# Side-chain substitutions in a minibinder against an ATP-cone protein

A site that is part helix and part extended loop poses a mixed chemical problem. On this target, an ATP-cone domain-containing protein from the Microgenomates group, the helical surface sets nonpolar side chains among charged ones, while the loop is rich in proline, valine and glutamate. A binder has to cover nonpolar surface without leaving polar groups cut off from both water and a partner.

Target sequence: MDLQVQKKDGTLQPFDRSKISAGVMRSGAGIEEAENVTGQVETWAQGAAQNGVVGATELRAKVLEVLKTVNPTAGTAFESYQKPVVEPVEPESQPQV

The binder has 91 residues and meets the site with two helices.

Starting sequence: SFDNVDKMTDKEVLREVAKNWKIIRESYAIAKEIMDKNLDEIEKKYGNSKKGRRLRRRVKRPINSIIEVLNKAEDKLEEILAKADKRRRAQ

Here is the predicted structure of the unmutated complex.
Amino acid sequence: MDLQVQKKDGTLQPFDRSKISAGVMRSGAGIEEAENVTGQVETWAQGAAQNGVVGATELRAKVLEVLKTVNPTAGTAFESYQKPVVEPVEPESQPQV
Amino acid sequence: SFDNVDKMTDKEVLREVAKNWKIIRESYAIAKEIMDKNLDEIEKKYGNSKKGRRLRRRVKRPINSIIEVLNKAEDKLEEILAKADKRRRAQ
């Protein structure tokens, strides 16, 4: 049975190991740790799915749980990750007192 | 290097992705440290004066350009991983 992930808006997407590996490596885990986390999460998802579907929020929570066990520093980074955004730049003509 | 992703094994792709992500993370940290330090110094010296605002723009613009490049590089790494996974599933 092919796993599906249900997003918050109700849409379904195929379970994608590469998205898990990307998130884990982005958080600072090494390649072996990323493979370990991804494998554990996939095994869990296969058992937790209902009618082949696992919720995206539950999936993220499981990734975080396993990652914190394997690499606590990467787990903290994963939990708090926000894509860096540019700083607003002040206009050149803005008045000053 | 990702010049020949089609000829790389999945393990080789993952190794290169991890290496490049490490470089990107380190580059973000350096860029943020430089921006924060310089903006703090400008605030202490000039506050919200005309010169202060001008100097802050001069710090922010090049750092913002670096962040944009790093964000694009991260997007590329995600594409490479997804492409490699899709390639495997198609076999």

All structures and outcomes described here are model predictions, not experimental results. Each variant is compared with the baseline, meaning the best design up to that point.

## E78Q

Once E78Q is made, the binder is predicted to grip the target about as tightly as the baseline does. Binder E78, on helix 2, forms a salt bridge with target R26. Glutamine is similar in size but neutral, and it only grazes target K19 and A22. The bridge seems to add little, perhaps because pairing charges means stripping water from both. The baseline keeps E78.

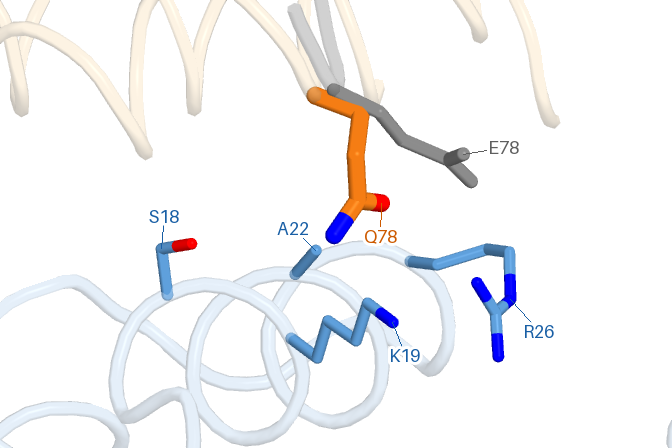
E78Q, with the old side chain in gray, the new one in orange, and target S18, K19, A22 and R26 in blue. Dashes in these pictures mark polar contacts in a single prediction; only those that persist from model to model count as bonds in the text.

## N64D

In the N64D variant, the modelled interaction with the target is weakened. Binder N64, on helix 2, lies against target V86 and hydrogen-bonds to the backbone of target E87. The variant cannot be placed reliably on the target, so its contacts are unknown. Plausibly, aspartate suffers from lacking the amide's hydrogen-bond donor and from bringing negative charge to an acidic loop. N64 stays.

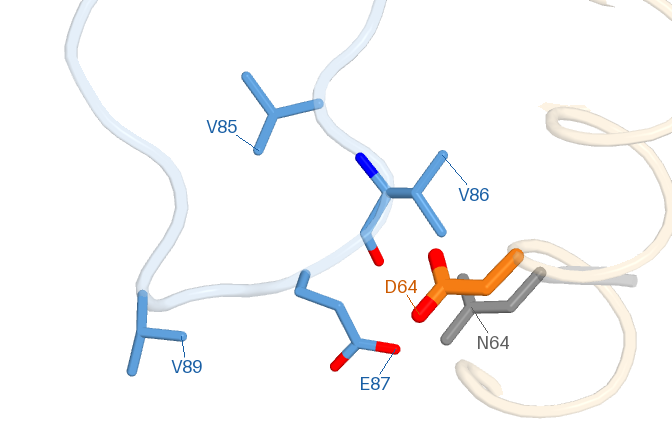
N64D beside target V85, V86, E87 and V89.

## D10F

Following D10F, the binder is expected to bind far more strongly. Binder D10, on helix 1, has no lasting contact with the target, and phenylalanine only brushes target E35. So light a touch does not explain the size of the gain, although removing a negative charge near a glutamate may help. D10F enters the baseline.

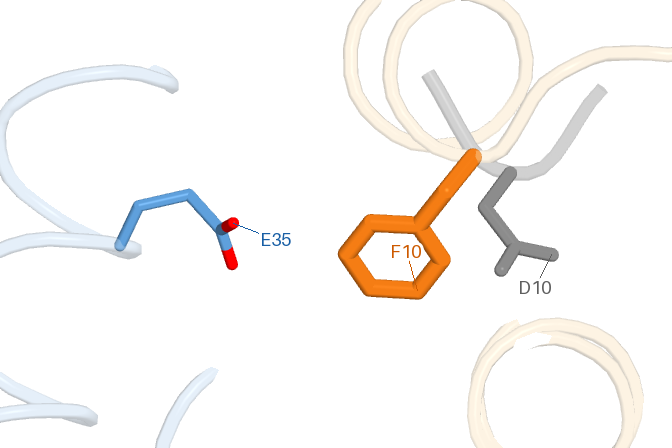
D10F with target E35.

## L14S

With L14S made, the predicted grip is far looser than the baseline's. Binder L14, on helix 1, rests against target M25, I31 and E35, of which the small, polar serine reaches only I31. Elsewhere, binder R25 loses its hydrogen bond to the backbone of target M25, and binder L81 leaves target S21. A hydroxyl may be poorly accommodated beside this largely nonpolar patch. The substitution is set aside.

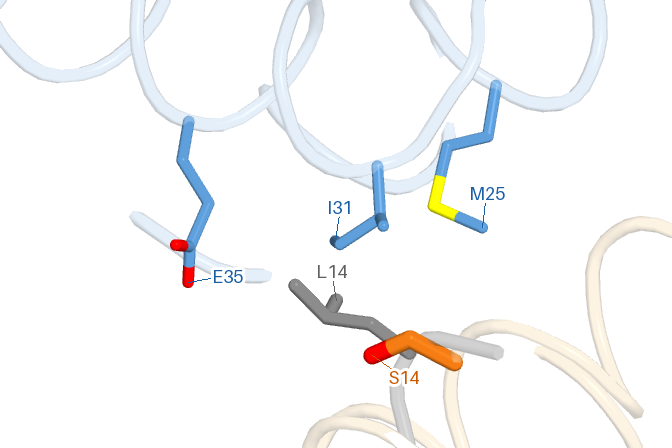
L14S facing target M25, I31 and E35.

## I67M

In the I67M variant, the computed interaction is greatly weakened. Binder I67, on helix 2, covers target P84 and V86, whereas methionine keeps only P84. Binder R25 and K60 also lose their hydrogen bonds to the target backbone. Both side chains are hydrophobic, so shape is the likely difference: compact, branched isoleucine may seat the loop in a way that flexible methionine cannot. I67 is retained.

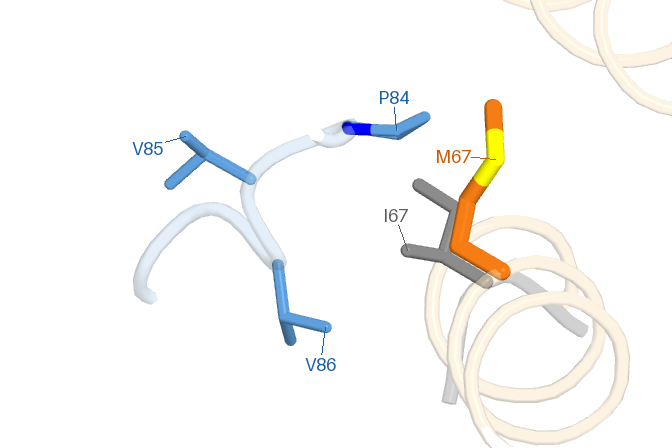
I67M alongside target P84, V85 and V86.

## K60F

Following K60F, the binder is predicted to bind more weakly. Binder K60, on helix 2, runs along target E87 and V89, hydrogen-bonds to the backbone of target P88 and forms a salt bridge with target E90. Phenylalanine keeps only the E87 contact, and binder R56 loses its own bridge to E90. This acidic stretch appears to suit lysine's flexible stem and charged tip, neither of which a ring supplies. K60 stays.

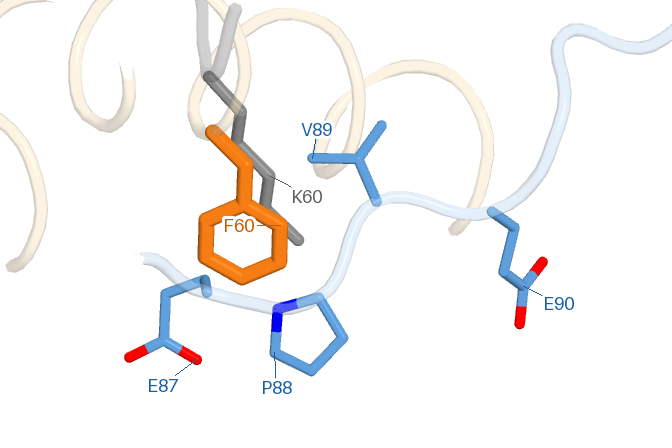
K60F next to target E87, P88, V89 and E90.

## R57A

Once R57A is made, the binder is expected to hold the target about as tightly as before. Binder R57, on helix 2, stretches along target V89 through E92 and hydrogen-bonds to the backbone of target P91. Alanine just skims target V89, and the bridge between binder K60 and target E90 also disappears. The far end of the loop may be mobile enough that contacts there are worth little. The baseline is unchanged.

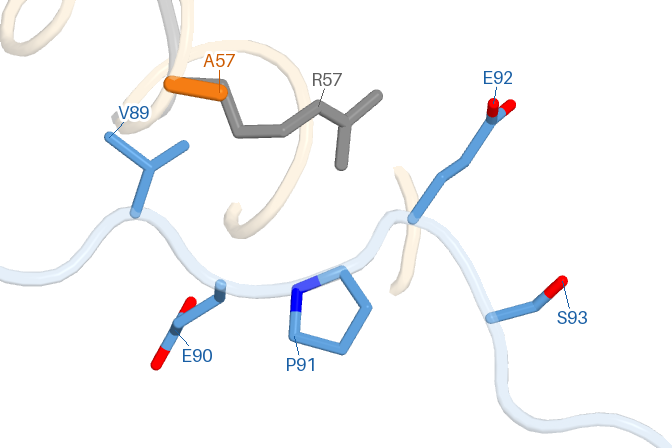
R57A with target V89, E90, P91, E92 and S93.

## L81W

In the L81W variant, the predicted interaction is much weaker. Binder L81, on helix 2, sits against target S21, A22 and M25. Tryptophan keeps these, reaches target I31, and hydrogen-bonds to target S21 and the backbone of target S18. New salt bridges form elsewhere too.

On helix 1, however, binder L14 leaves target E35 and binder R25 loses its backbone hydrogen bond to target M25. The bulky indole may make its contacts at the expense of the other helix's fit. L81 is kept.

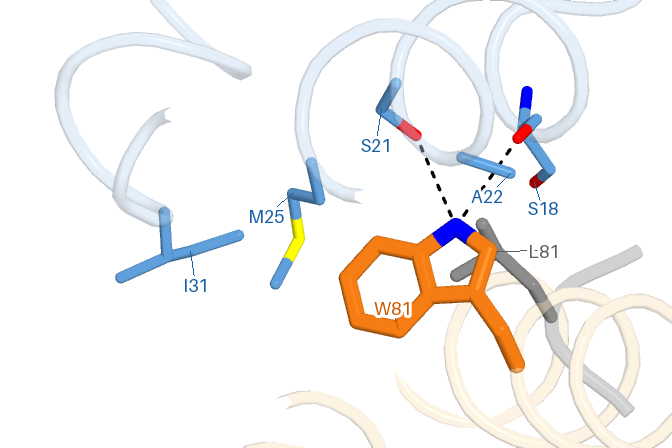
L81W among target S18, S21, A22, M25 and I31.

## Y28V

Following Y28V, the binder is modelled as binding far more weakly. Binder Y28, on helix 1, leans on target P84, and so does valine, but the hydrogen bond from binder R25 to the target M25 backbone is lost. Valine may be too short to meet the proline without disturbing its neighbors, though the contacts at position 28 itself do not explain the drop. Y28 remains.

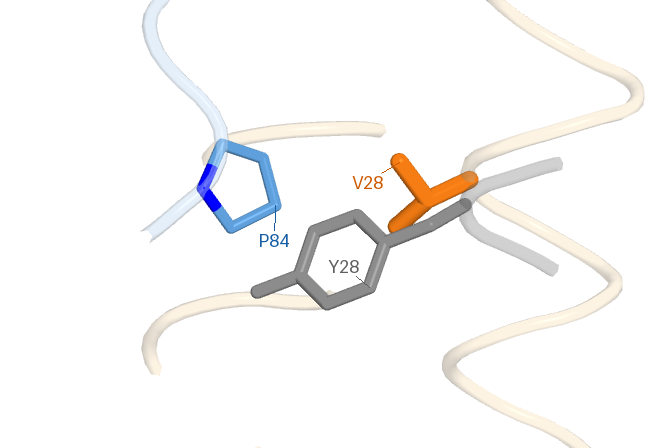
Y28V beside target P84.

## L14F

With L14F in place, the computed grip is looser than the baseline's. Where leucine spans target M25, I31 and E35, phenylalanine meets only M25, and the binder shifts on the target. Binder K32 gains a salt bridge with target E87, while binder R25 trades its backbone hydrogen bond for contact with target Y81. The shift suggests that there is too little room for a rigid ring. The variant is dropped.

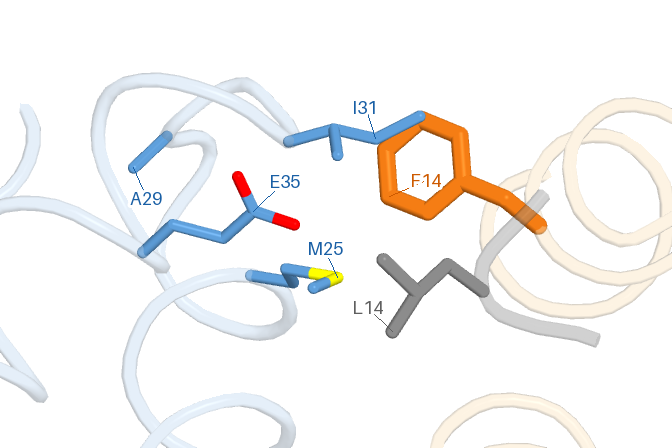
L14F with target M25, A29, I31 and E35.

## W21Y

In the W21Y variant, the predicted interaction is strengthened. In the baseline, binder W21 on helix 1 contacts target A22 and R26. Tyrosine keeps both and adds target M25, which binder L81 relinquishes, and binder E74 gains a hydrogen bond to target Y81. The smaller ring may settle more closely on the target helix while still offering a flat face. W21Y joins D10F in the baseline.

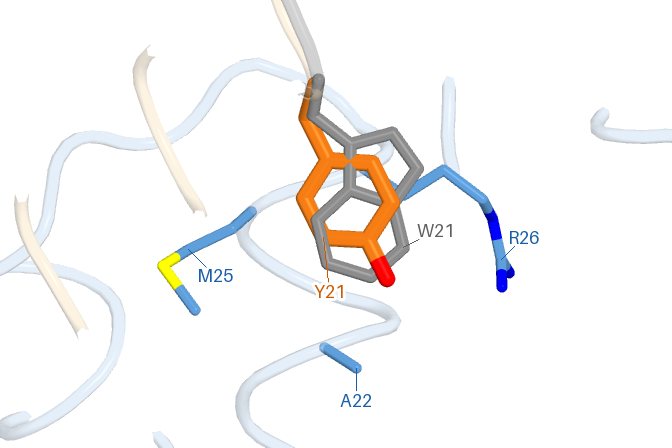
W21Y facing target A22, M25 and R26.

## Y21I

Following Y21I, the binder is expected to bind far more weakly. Isoleucine keeps tyrosine's contact with target R26 but gives up target A22 and M25. Target M25 also loses its packing with binder V17 and its hydrogen bond from binder R25, and binder D75 no longer pairs with target K83. Taken with tryptophan and tyrosine, this suggests that the position needs an aromatic ring's reach and flatness. Y21 stays.

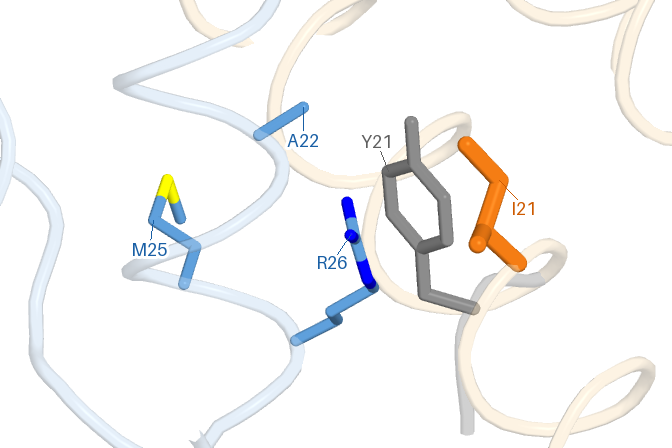
Y21I beside target A22, M25 and R26.

## L14G

Once L14G is made, the binder is predicted to grip more tightly than the baseline does. Glycine trades leucine's packing against target M25, I31 and E35 for faint contact with M25 and I31. Binder F10 now lies against target I31 and E35, binder R15 forms a salt bridge with target E32, and binder D85 is no longer close to the like-charged target D16.

Removing the side chain may let neighbors approach, without phenylalanine's bulk or serine's hydroxyl to accommodate. Those substitutions were made before W21Y, however, so the background could also matter. L14G is carried forward.

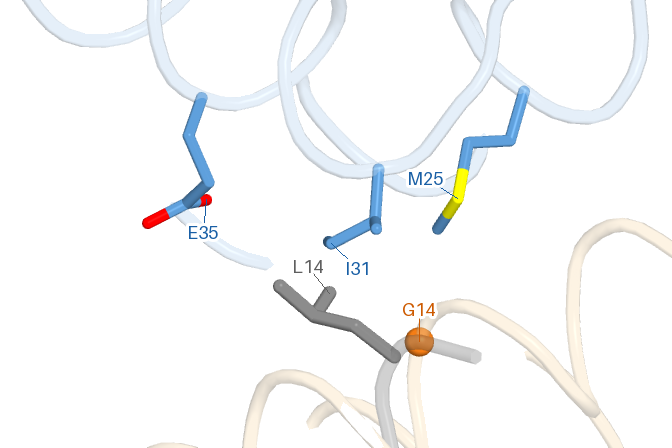
L14G next to target M25, I31 and E35.

## M35H

In the M35H variant, the modelled interaction is preserved. Binder M35, on helix 1, touches target E87, while histidine finds no consistent partner. Some packing around target V89 and E90 is lost as binder A18 meets target M25 and binder I67 meets target V85. These changes may cancel, or the methionine contact may simply be minor. The baseline keeps M35.

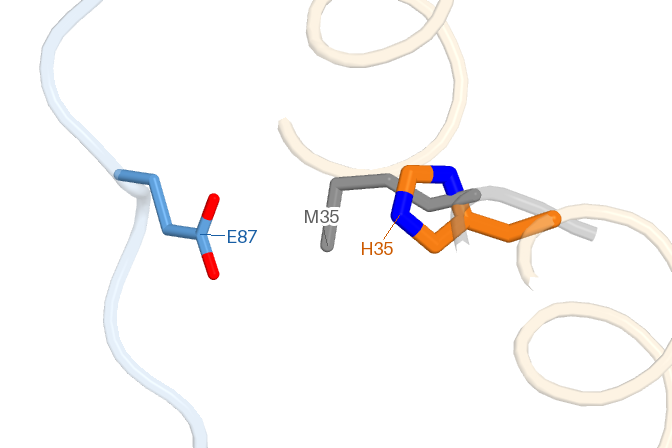
M35H with target E87.

## R61M

Following R61M, predicted binding is about as strong as before. Binder R61, on helix 2, rests on target V89, and methionine does the same. Arginine probably serves here through its hydrocarbon stem, which an uncharged chain can imitate. With no clear gain, R61 stays.

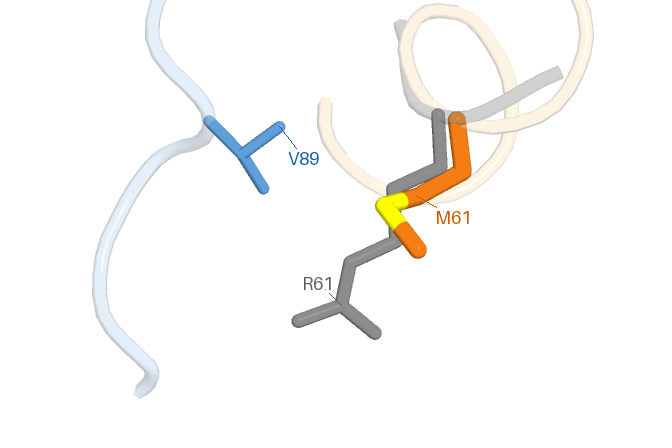
R61M beside target V89.

## Y28I

With Y28I made, the expected grip is about as tight as the baseline's. Isoleucine maintains tyrosine's contact with target P84, while binder A18 and D85 pick up target M25 and S18, respectively. The backbone hydrogen bonding of binder R25 survives, as it did not with valine. Isoleucine's extra carbon may give enough reach, but the baseline has since acquired W21Y and L14G, so the comparison is imperfect. Y28 is retained.

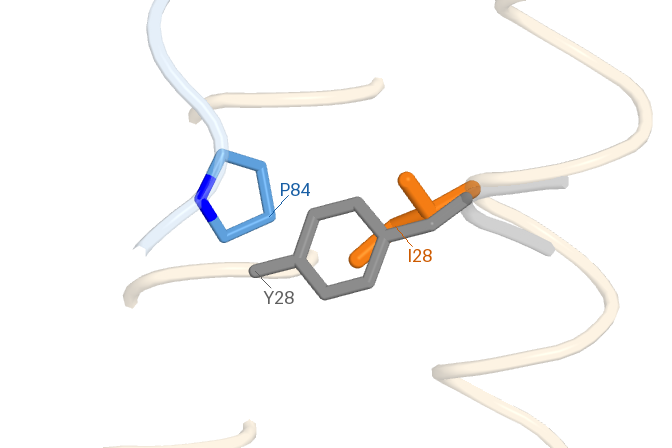
Y28I alongside target P84.

## R53K

In the R53K variant, the computed interaction is essentially unchanged. Binder R53, on helix 2, contacts target E90 and Q94, whereas lysine only grazes E90. Keeping the positive charge may suffice, or, as R57A suggests, packing this far along the loop may matter little. R53 remains.

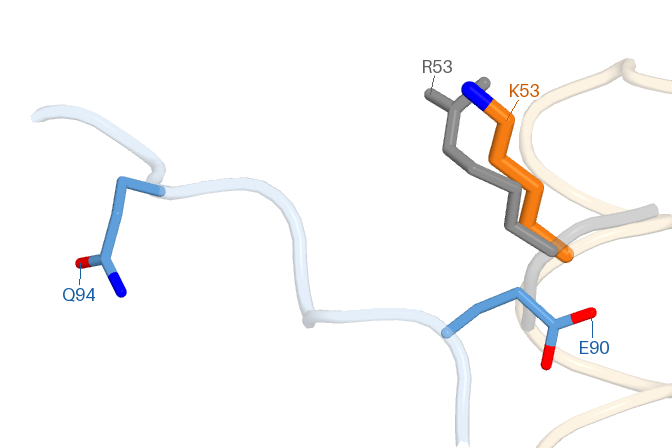
R53K with target E90 and Q94.

## R88A

Following R88A, the binder is predicted to bind about as strongly as before. Binder R88, near the end of helix 2, forms a salt bridge with target E35 but also lies near the positive target R17. Alanine makes no persistent contact, so an attraction and a repulsion vanish together and may offset each other. The baseline keeps R88.

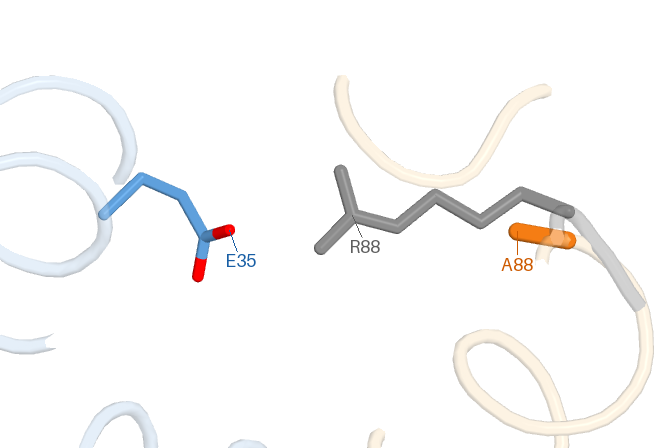
R88A beside target E35.

## R88E

Once R88E is made, the modelled grip again roughly matches the baseline's. Glutamate gives up arginine's bridge to target E35 and forms no stable pair with target R17. Since both removing and reversing the charge are tolerated, this position is probably peripheral. The substitution is not adopted.

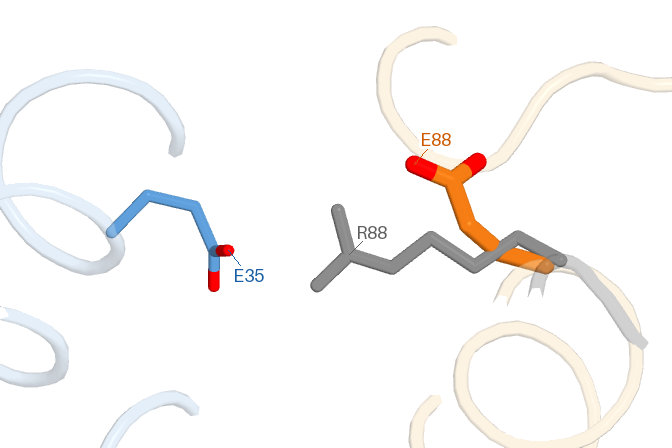
R88E with target E35.

## The final design

The best design overall carries D10F/L14G/W21Y and is predicted to bind far more strongly than the starting design.

Final sequence: SFDNVDKMTFKEVGREVAKNYKIIRESYAIAKEIMDKNLDEIEKKYGNSKKGRRLRRRVKRPINSIIEVLNKAEDKLEEILAKADKRRRAQ

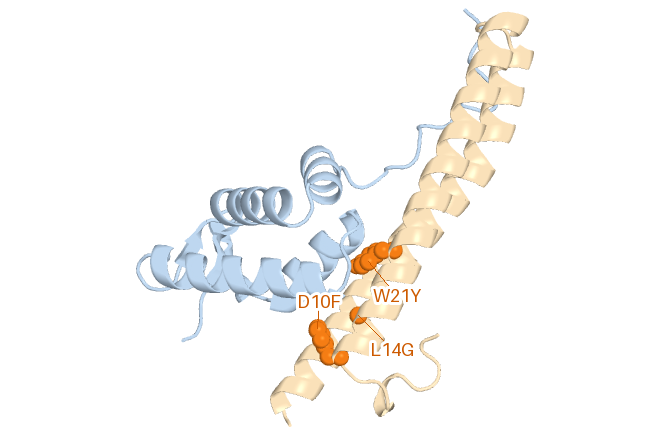
The whole final complex, with the target in pale blue, the binder in pale orange and the positions that differ from the start as orange spheres.

## What this target wants from a binder

On the target's helical surface, the predictions favor an aromatic ring at binder position 21, preferably tyrosine, over target A22, M25 and R26. They also favor phenylalanine at binder position 10, which covers target I31 and E35 when position 14 is glycine, and leucine over tryptophan at 81. The hydrogen bond from binder R25 to the target M25 backbone is lost in every variant with a large predicted drop. That makes it a useful sign of fit, although no substitution tests R25 directly.

Along the loop, the predictions favor isoleucine at binder position 67 against target P84 and V86, with tyrosine or isoleucine at binder position 28. They also favor side chains that can donate hydrogen bonds to the loop backbone, as binder N64 and K60 do. Binder positions 35, 53, 57, 61, 78 and 88 tolerate the individual substitutions tried, even where a salt bridge is lost.

The binder residues that the predictions disfavor are serine or phenylalanine at 14, isoleucine at 21, valine at 28, phenylalanine at 60, aspartate at 64, methionine at 67 and tryptophan at 81. Overall, they reward well-fitted nonpolar side chains and intact hydrogen bonds to the backbone at the center of the site more than they reward added bulk or salt bridges at its edges.